User: The target is a pyridoxamine 5'-phosphate oxidase family protein from Propionibacteriaceae: MGTGHFITLSEEECLELLSTRSAGRLAWTLDDDIELMPVTHQVVGHSLVMRIAPNAPMAHIEVGQRIAFEVDELDEATRTGWDVVAHGTVQSMNSYSDDAAAVAAGAPKLTWAPGVRRNVMTISITSLSGRAVSSDEPDDQ

The starting minibinder has 65 residues: SIEEIERMKEELKEIFKRYKEAVRENGGDPDNEEIQRLLRKYVRFSARLKKAERDSPEYREYMRR

Modelled complex:
């Protein structure tokens, strides 16, 4: 019938793909539940650097806490895509007085402005897994 | 540049065409090395192109018409 293909990506390829996007989904535990929220990110070396609003639920994540982070991209025209999951440990959560200081510390540059403190979370990646996928398509040229 | 992005778009189309040809020629075998190689090449190149488009305000303005 239809055919689908997928390949397992290497950790090096996963890191490359993470770097091509600026946002993903961060998952962490809180009080016996799993939280999931979108976040902007930057890859710096083998770390994720994220900007956290000071009053957001993510601001309560603790140094040393385990997290998962997922990024994907789907192209519906070609029915292809990829997904990457990073697992890691929070290495730091620092507050900076202005946007320039946060960016100097590795945070992604954003143009939205709540006008408050800038929290930057750095996560050391401990594993990466990912795949590239393609599904069967209707006749196209 | 706009010209470079347009060249990348053309190359991406060619990679996808070769991928479809490889699927057809090899009976869609999911373990076929050429199919896997081309899919890997396609998704990596596509990701680079999409990043280049997002990182180019000039290209975004060009496409807004």
């Amino acid at each position: 019938m239809g055919t689908g293909h997928f390949i397992t990506l290497s950790e090096e390829e996963c890191l490359e793909l993470l770097s091509t996007r600026s946002a993903g989904r961060l998952a962490w535990t809180l009080d016996d539940d799993i939280e999931l929220m979108p976040v902007t990110h930057q890859v710096v070396g083998h770390s994720l650097v994220m900007r956290i609003a000071p009053n957001a639920p993510m601001a309560h994540i603790e140094v040393g806490q385990r997290i998962a982070f997922e990024v994907d991209e789907l192209d519906e025209a070609t029915r292809t895509g990829w997904d990457v999951v990073a697992h890691g440990t929070v290495q730091s959560m620092n507050s900076y007085s202005d946007d320039a200081a946060a960016v100097a510390a590795g945070a992604p540059k954003l143009t939205w402005a709540p006008g408050v403190r800038r929290n930057v979370m750095t996560i050391s990646i401990t594993s990466l897994s990912g795949r590239a996928v393609s599904s069967d398509e209707p006749d196209d040229q | 540049s706009i010209e470079e992005i347009e060249r990348m778009k053309e190359e991406l189309k060619e990679i996808f065409k070769r991928y479809k040809e490889a699927v057809r020629e090899n009976g869609g075998d999911p373990d076929n090395e050429e199919i896997q190689r081309l899919l890997r090449k396609y998704v990596r190149f596509s990701a680079r192109l999409k990043k280049a488009e997002r990182d180019s305000p000039e290209y975004r303005e060009y496409m807004r018409r």

Where does it sit?

Expert: Its second helix, supported by the first, lies across target strands carrying H5, I7, E73, D75 and A132 to S134, and a target helix carrying E13, E16 and T20. Every structure and effect here is a computed prediction, not a measurement.

User: What happens to affinity with F to G at position 16, K to L at 20 and Q to N at 36 in the binder?

Expert: Predicted affinity falls. G16 loses the ring that rests against target T78, and glycine may also loosen helix 1. L20 reaches target P138 and N36 hydrogen-bonds to target H5, but binder Y19, V23 and G28 all lose contacts with that histidine.

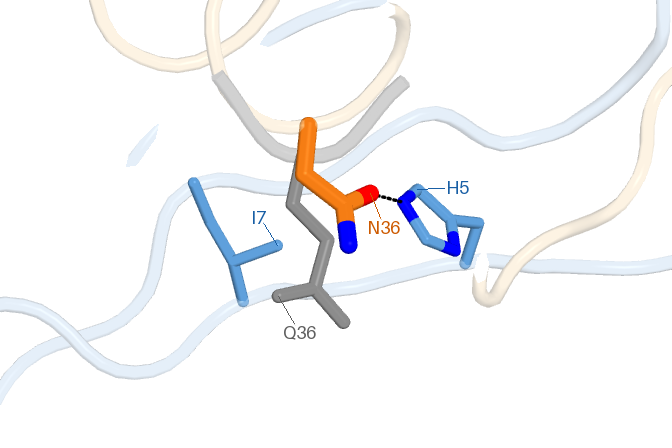
Q to N at position 36 beside target H5 and I7, with the old side chain gray, the new orange and target residues blue. Dashes in these pictures mark polar contacts in a single prediction; the discussion ignores those that don't recur across predictions.

User: Say whether I to Y at position 35, L to K at 39 and Y to M at 42 raise binding.

Expert: They don't; predicted binding drops sharply, with no reliable placement. In the parent sequence, these helix 2 residues cover target H5, A132 to S134, T78 and T80. Burying a charge in place of L39 is a plausible cause.

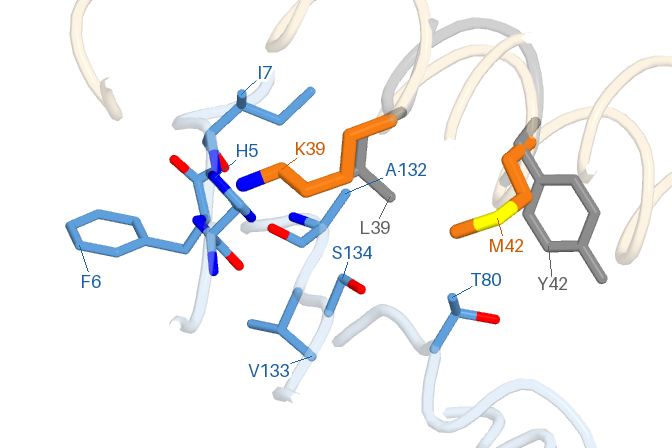
L to K at position 39 and Y to M at 42, overlaid on the parent pose near target H5, T80 and S134.

User: Would Y to F at position 19, V to I at 23, D to S at 29 and R to Y at 54 make a stronger or weaker binder?

Expert: Neither; it is predicted to be comparable, so the parent sequence stays. F19 gives up hydrogen bonds to target H5 and S134 but still leans on S134, and I23 keeps the H5 contact. Y54 loses the salt bridge to target E73, which binder K50 picks up at the expense of target D75, perhaps compensating.

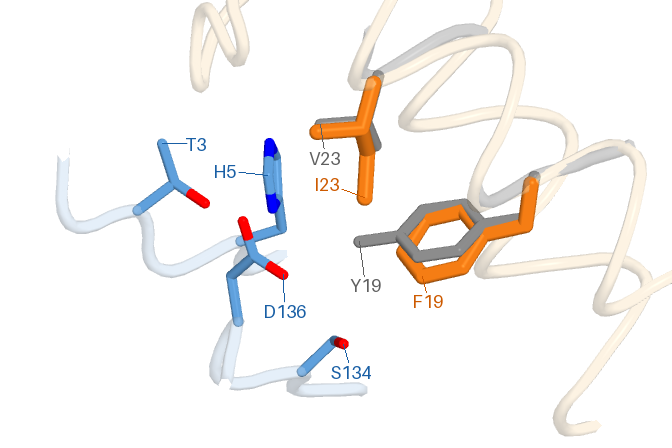
Y to F at position 19 and V to I at 23, near target H5 and S134.

User: Do Y to N at position 19, R to F at 44, K to P at 50 and R to V at 54 compromise recognition?

Expert: Yes, predicted recognition suffers badly, and the pose is uncertain. The mutations remove side chains that pair with target E13, E16, E73 and D75, and proline probably disrupts helix 2.

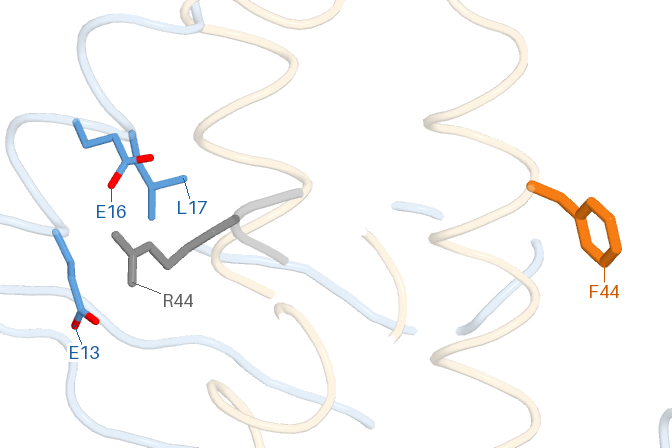
R to F at position 44, overlaid on the parent pose near target E13, E16 and L17.

User: Are P to Q at position 30, L to I at 39, Y to S at 42 and K to M at 50 harmful or helpful?

Expert: Very harmful, by the prediction. Little S42 loses the hydrogen bond to target T78 and only grazes T80, while neutral M50 cannot form a salt bridge with target D75. Loop residue Q30 gains contacts with target H5 and F6, and I39 stays on leucine's patch, but that is apparently not enough.

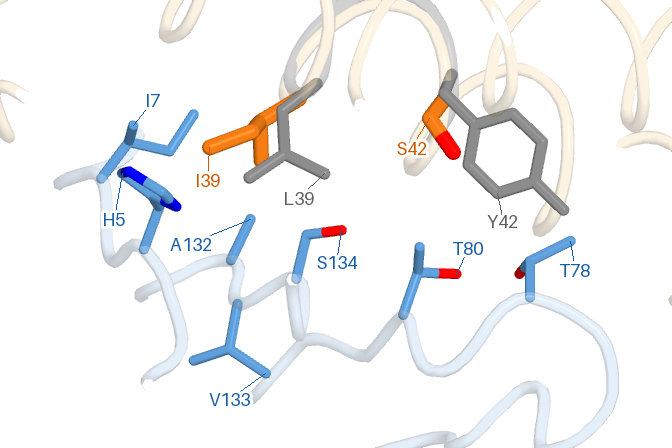
L to I at position 39 and Y to S at 42, near target H5, T78, T80 and A132.

User: What do R to S at position 24, Y to F at 42 and R to M at 44 do to affinity?

Expert: They raise predicted affinity, and this design becomes the parent sequence. M44 trades salt bridges for packing along target E13, E16 and L17. F42 lies against target T78 and T80 without the hydroxyl, binder V43 gains target W82, and position 24 stays off the interface. Nonpolar packing seems to suit this area, though no single mutation can take the credit.

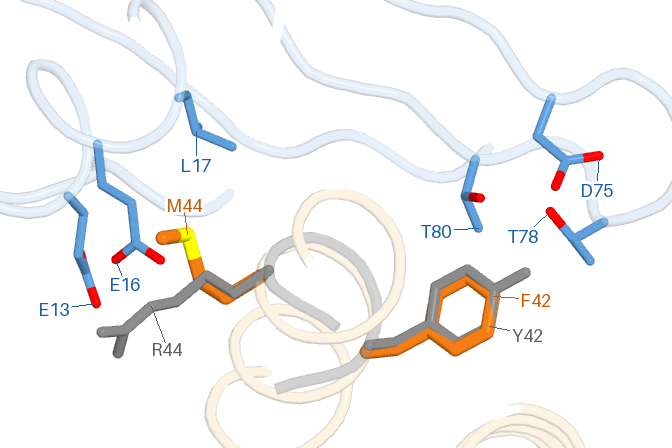
R to M at position 44 and Y to F at 42, near target E13, E16, L17, T78 and T80.

User: What happens to affinity with F to W at position 16, L to N at 39 and K to L at 50?

Expert: Computed affinity falls steeply. N39 meets only target I7, abandoning leucine's broad patch, and L50 loses salt bridges to target E73 and D75. These losses probably outweigh W16's added reach to target T80.

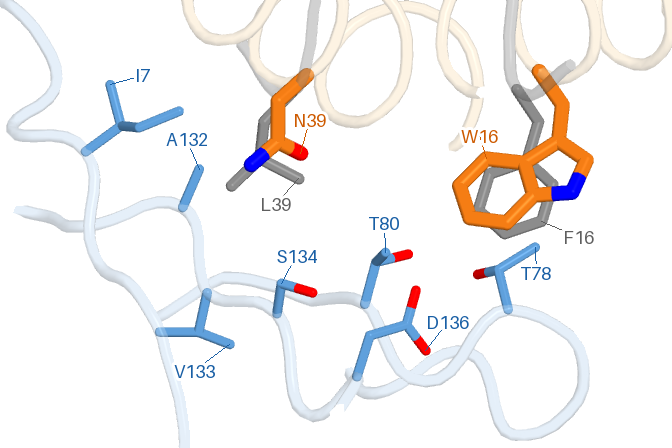
L to N at position 39 and F to W at 16, near target I7, T78, T80 and S134.

User: Say whether Y to Q at position 19, F to L at 42 and A to L at 47 raise binding.

Expert: They don't; modelled binding is much lower. Q19 loses the hydrogen bond to target S134, and L42 loses target T80. L47 adds target E16 and L17, but its bulk may shift the helix, since binder L39 and V43 also lose strand contacts.

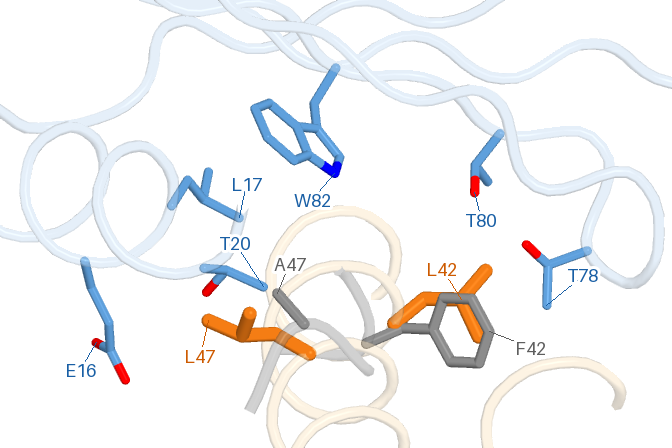
A to L at position 47 and F to L at 42, near target L17, T20, T78 and T80.

User: Is the binder stronger or weaker with V to E at position 23, F to T at 42 and M to N at 44?

Expert: Weaker, in the prediction. E23 hydrogen-bonds to target H5 but brings its negative charge near target D136. T42 loses target T80, and N44 exchanges methionine's packing for a hydrogen bond to target E13. The new polar contacts seem a poor substitute.

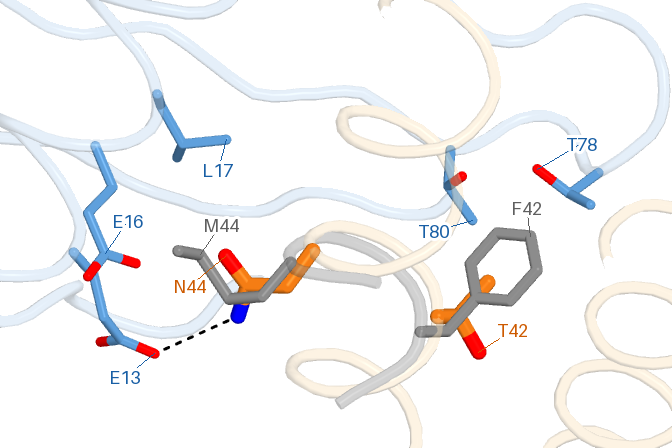
M to N at position 44 and F to T at 42, near target E13, L17, T78 and T80.

User: Do L to N at position 39, R to L at 40 and K to R at 50 compromise recognition?

Expert: Yes, severely, as modelled. N39 again retreats to target I7, and L40 loses both the salt bridge to target E13 and the hydrogen bond to the target's T8 backbone. R50 preserves lysine's salt bridges, making it the least likely culprit.

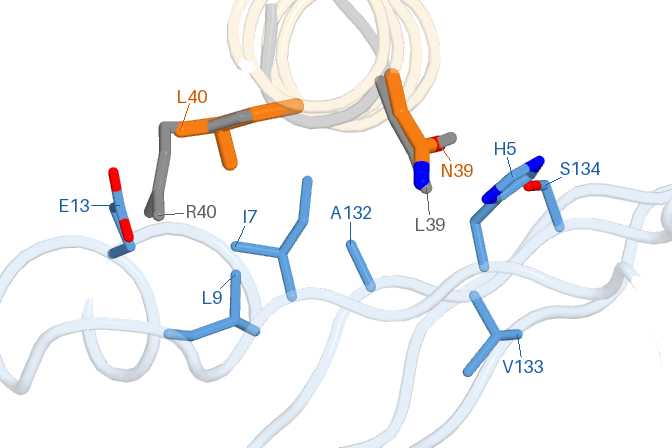
L to N at position 39 and R to L at 40, near target I7, E13 and A132.

User: Are D to N at position 29, L to V at 39 and V to F at 43 harmful or helpful?

Expert: Very harmful, apparently; the prediction finds no dependable pose. Loop residue D29 is peripheral, so suspicion falls on helix 2. Valine may underfill leucine's place, while phenylalanine may crowd target W82 and A132.

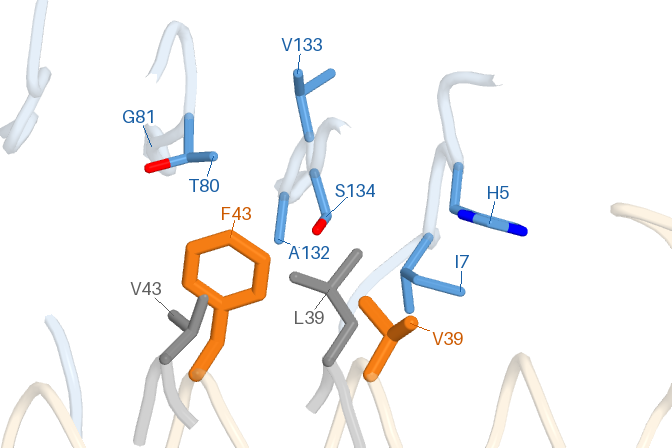
L to V at position 39 and V to F at 43, overlaid on the parent pose near target H5, G81 and A132.

User: What do K to F at position 20, L to E at 39, F to W at 42 and K to R at 51 do to affinity?

Expert: They greatly reduce expected affinity and leave the placement unresolved. Glutamate would put a charge where leucine lies against the target's strands, and tryptophan may be too large beside target T78 and T80.

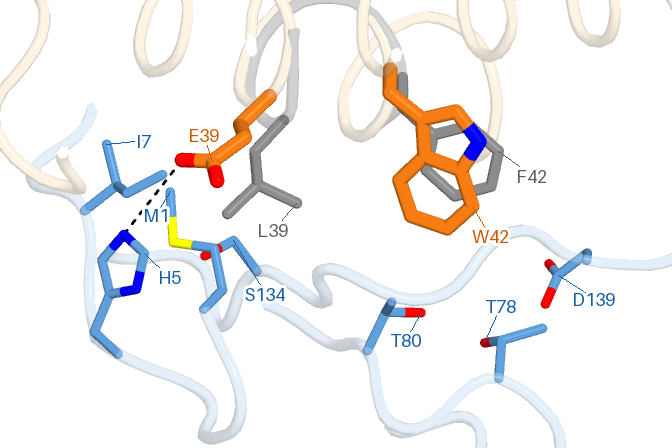
L to E at position 39 and F to W at 42, overlaid on the parent pose near target H5, T78 and T80.

User: What happens to affinity with K to E at position 9, N to H at 26, S to N at 46 and E to Q at 53?

Expert: Predicted affinity rises, and all four mutations join the parent sequence. N46 hydrogen-bonds to target D75, where the shorter serine has no stable contact. That bond may help, but the other three, although off the interface, could contribute through charge or helix stability.

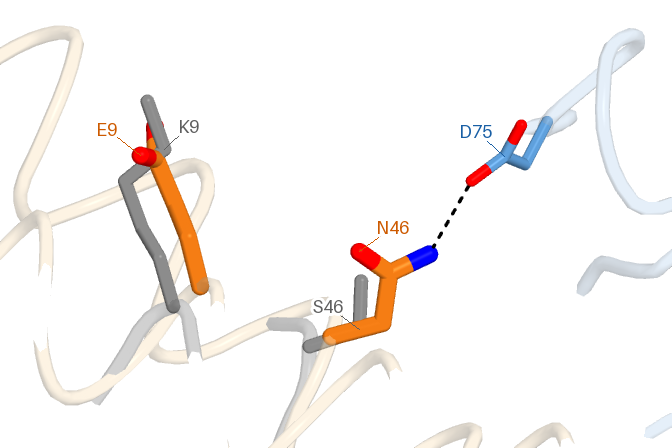
S to N at position 46 and K to E at 9, with target D75.

User: Say whether S to F at position 24, Q to F at 36, N to K at 46 and R to K at 54 raise binding.

Expert: They don't; they lower predicted binding. K46 pairs with target E73 and D75, but K54 swaps arginine's bonds to target T20 and E73 for one to S22. F24 stays clear, while F36 moves onto target H5, possibly explaining why binder Y19 and G28 lose their hydrogen bonds there.

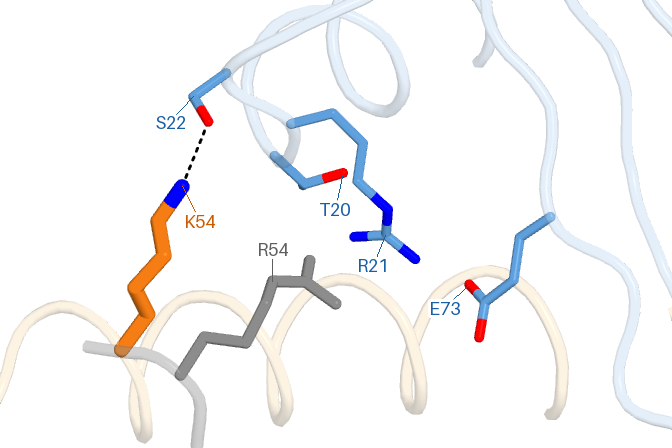
R to K at position 54, near target T20, R21, S22 and E73.

User: Would Y to D at position 19, L to N at 39 and K to R at 50 give a stronger or weaker binder?

Expert: Far weaker, as computed. D19 loses target H5 and S134, and binder F16, V23 and G28 lose contacts too, suggesting that helix 1 loosens its hold. R50 keeps the salt bridge to target D75. N39 hydrogen-bonds to target S134 but lacks leucine's broad packing.

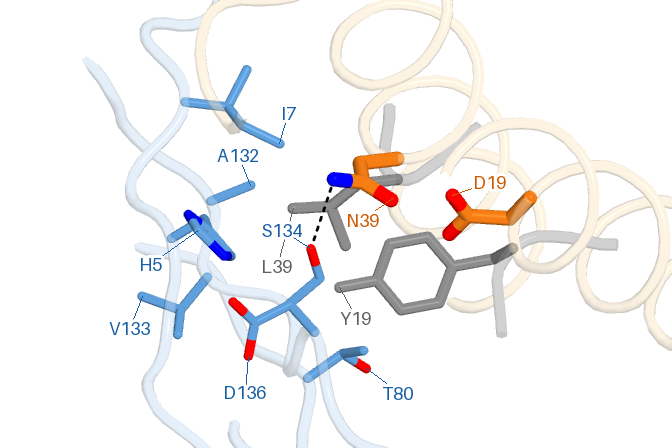
L to N at position 39 and Y to D at 19, near target H5, I7 and S134.

User: Do Q to L at position 36, R to I at 40, V to N at 43 and N to E at 46 compromise recognition?

Expert: Yes, predicted recognition is far poorer, with no trustworthy pose. Judging from the parent sequence, I40 cannot pair with target E13, N43 puts a polar group against target W82 and A132, and E46 may repel target D75.

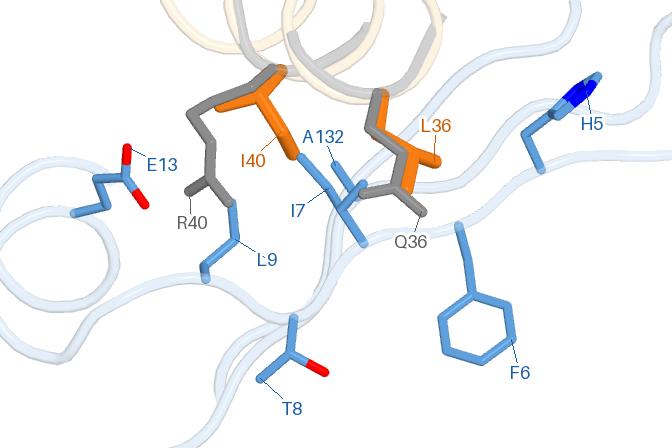
R to I at position 40 and Q to L at 36, overlaid on the parent pose near target I7, T8 and E13.

User: Which design is best overall?

Expert: The one carrying E9, S24, H26, F42, M44, N46 and Q53, predicted to bind far better than the start: SIEEIERMEEELKEIFKRYKEAVSEHGGDPDNEEIQRLLRKFVMFNARLKKAQRDSPEYREYMRR

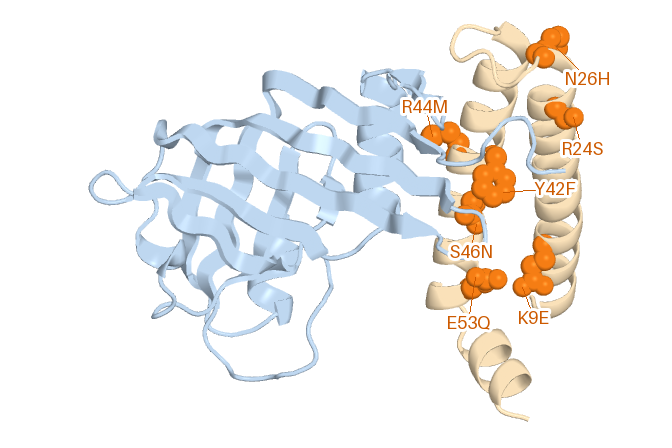
The whole final complex, target pale blue and binder pale orange, with side chains changed from the start as orange spheres.

User: What does this target want from a binder?

Expert: The predictions favor a nonpolar center on helix 2: L39 against target H5, V133 and S134, F42 on T78 and T80, compact V43 on W82 and A132, and M44 reaching L17. Around it they favor polar partners for the target's acids, with binder R40 at E13, N46 and K50 at D75, and R54 at E73, though that last pairing appears replaceable. On helix 1, they favor aromatic rings at 16 and 19.

Because the mutations come in groups, individual roles are inferred. The most consistent warning is against replacing L39, since every design that does so fares far worse, even with isoleucine or valine. The predictions also disfavor polar replacements for the ring at 19, smaller residues at 42, extra bulk at 43 or 47, acids beside target acids, and glycine or proline within the helices.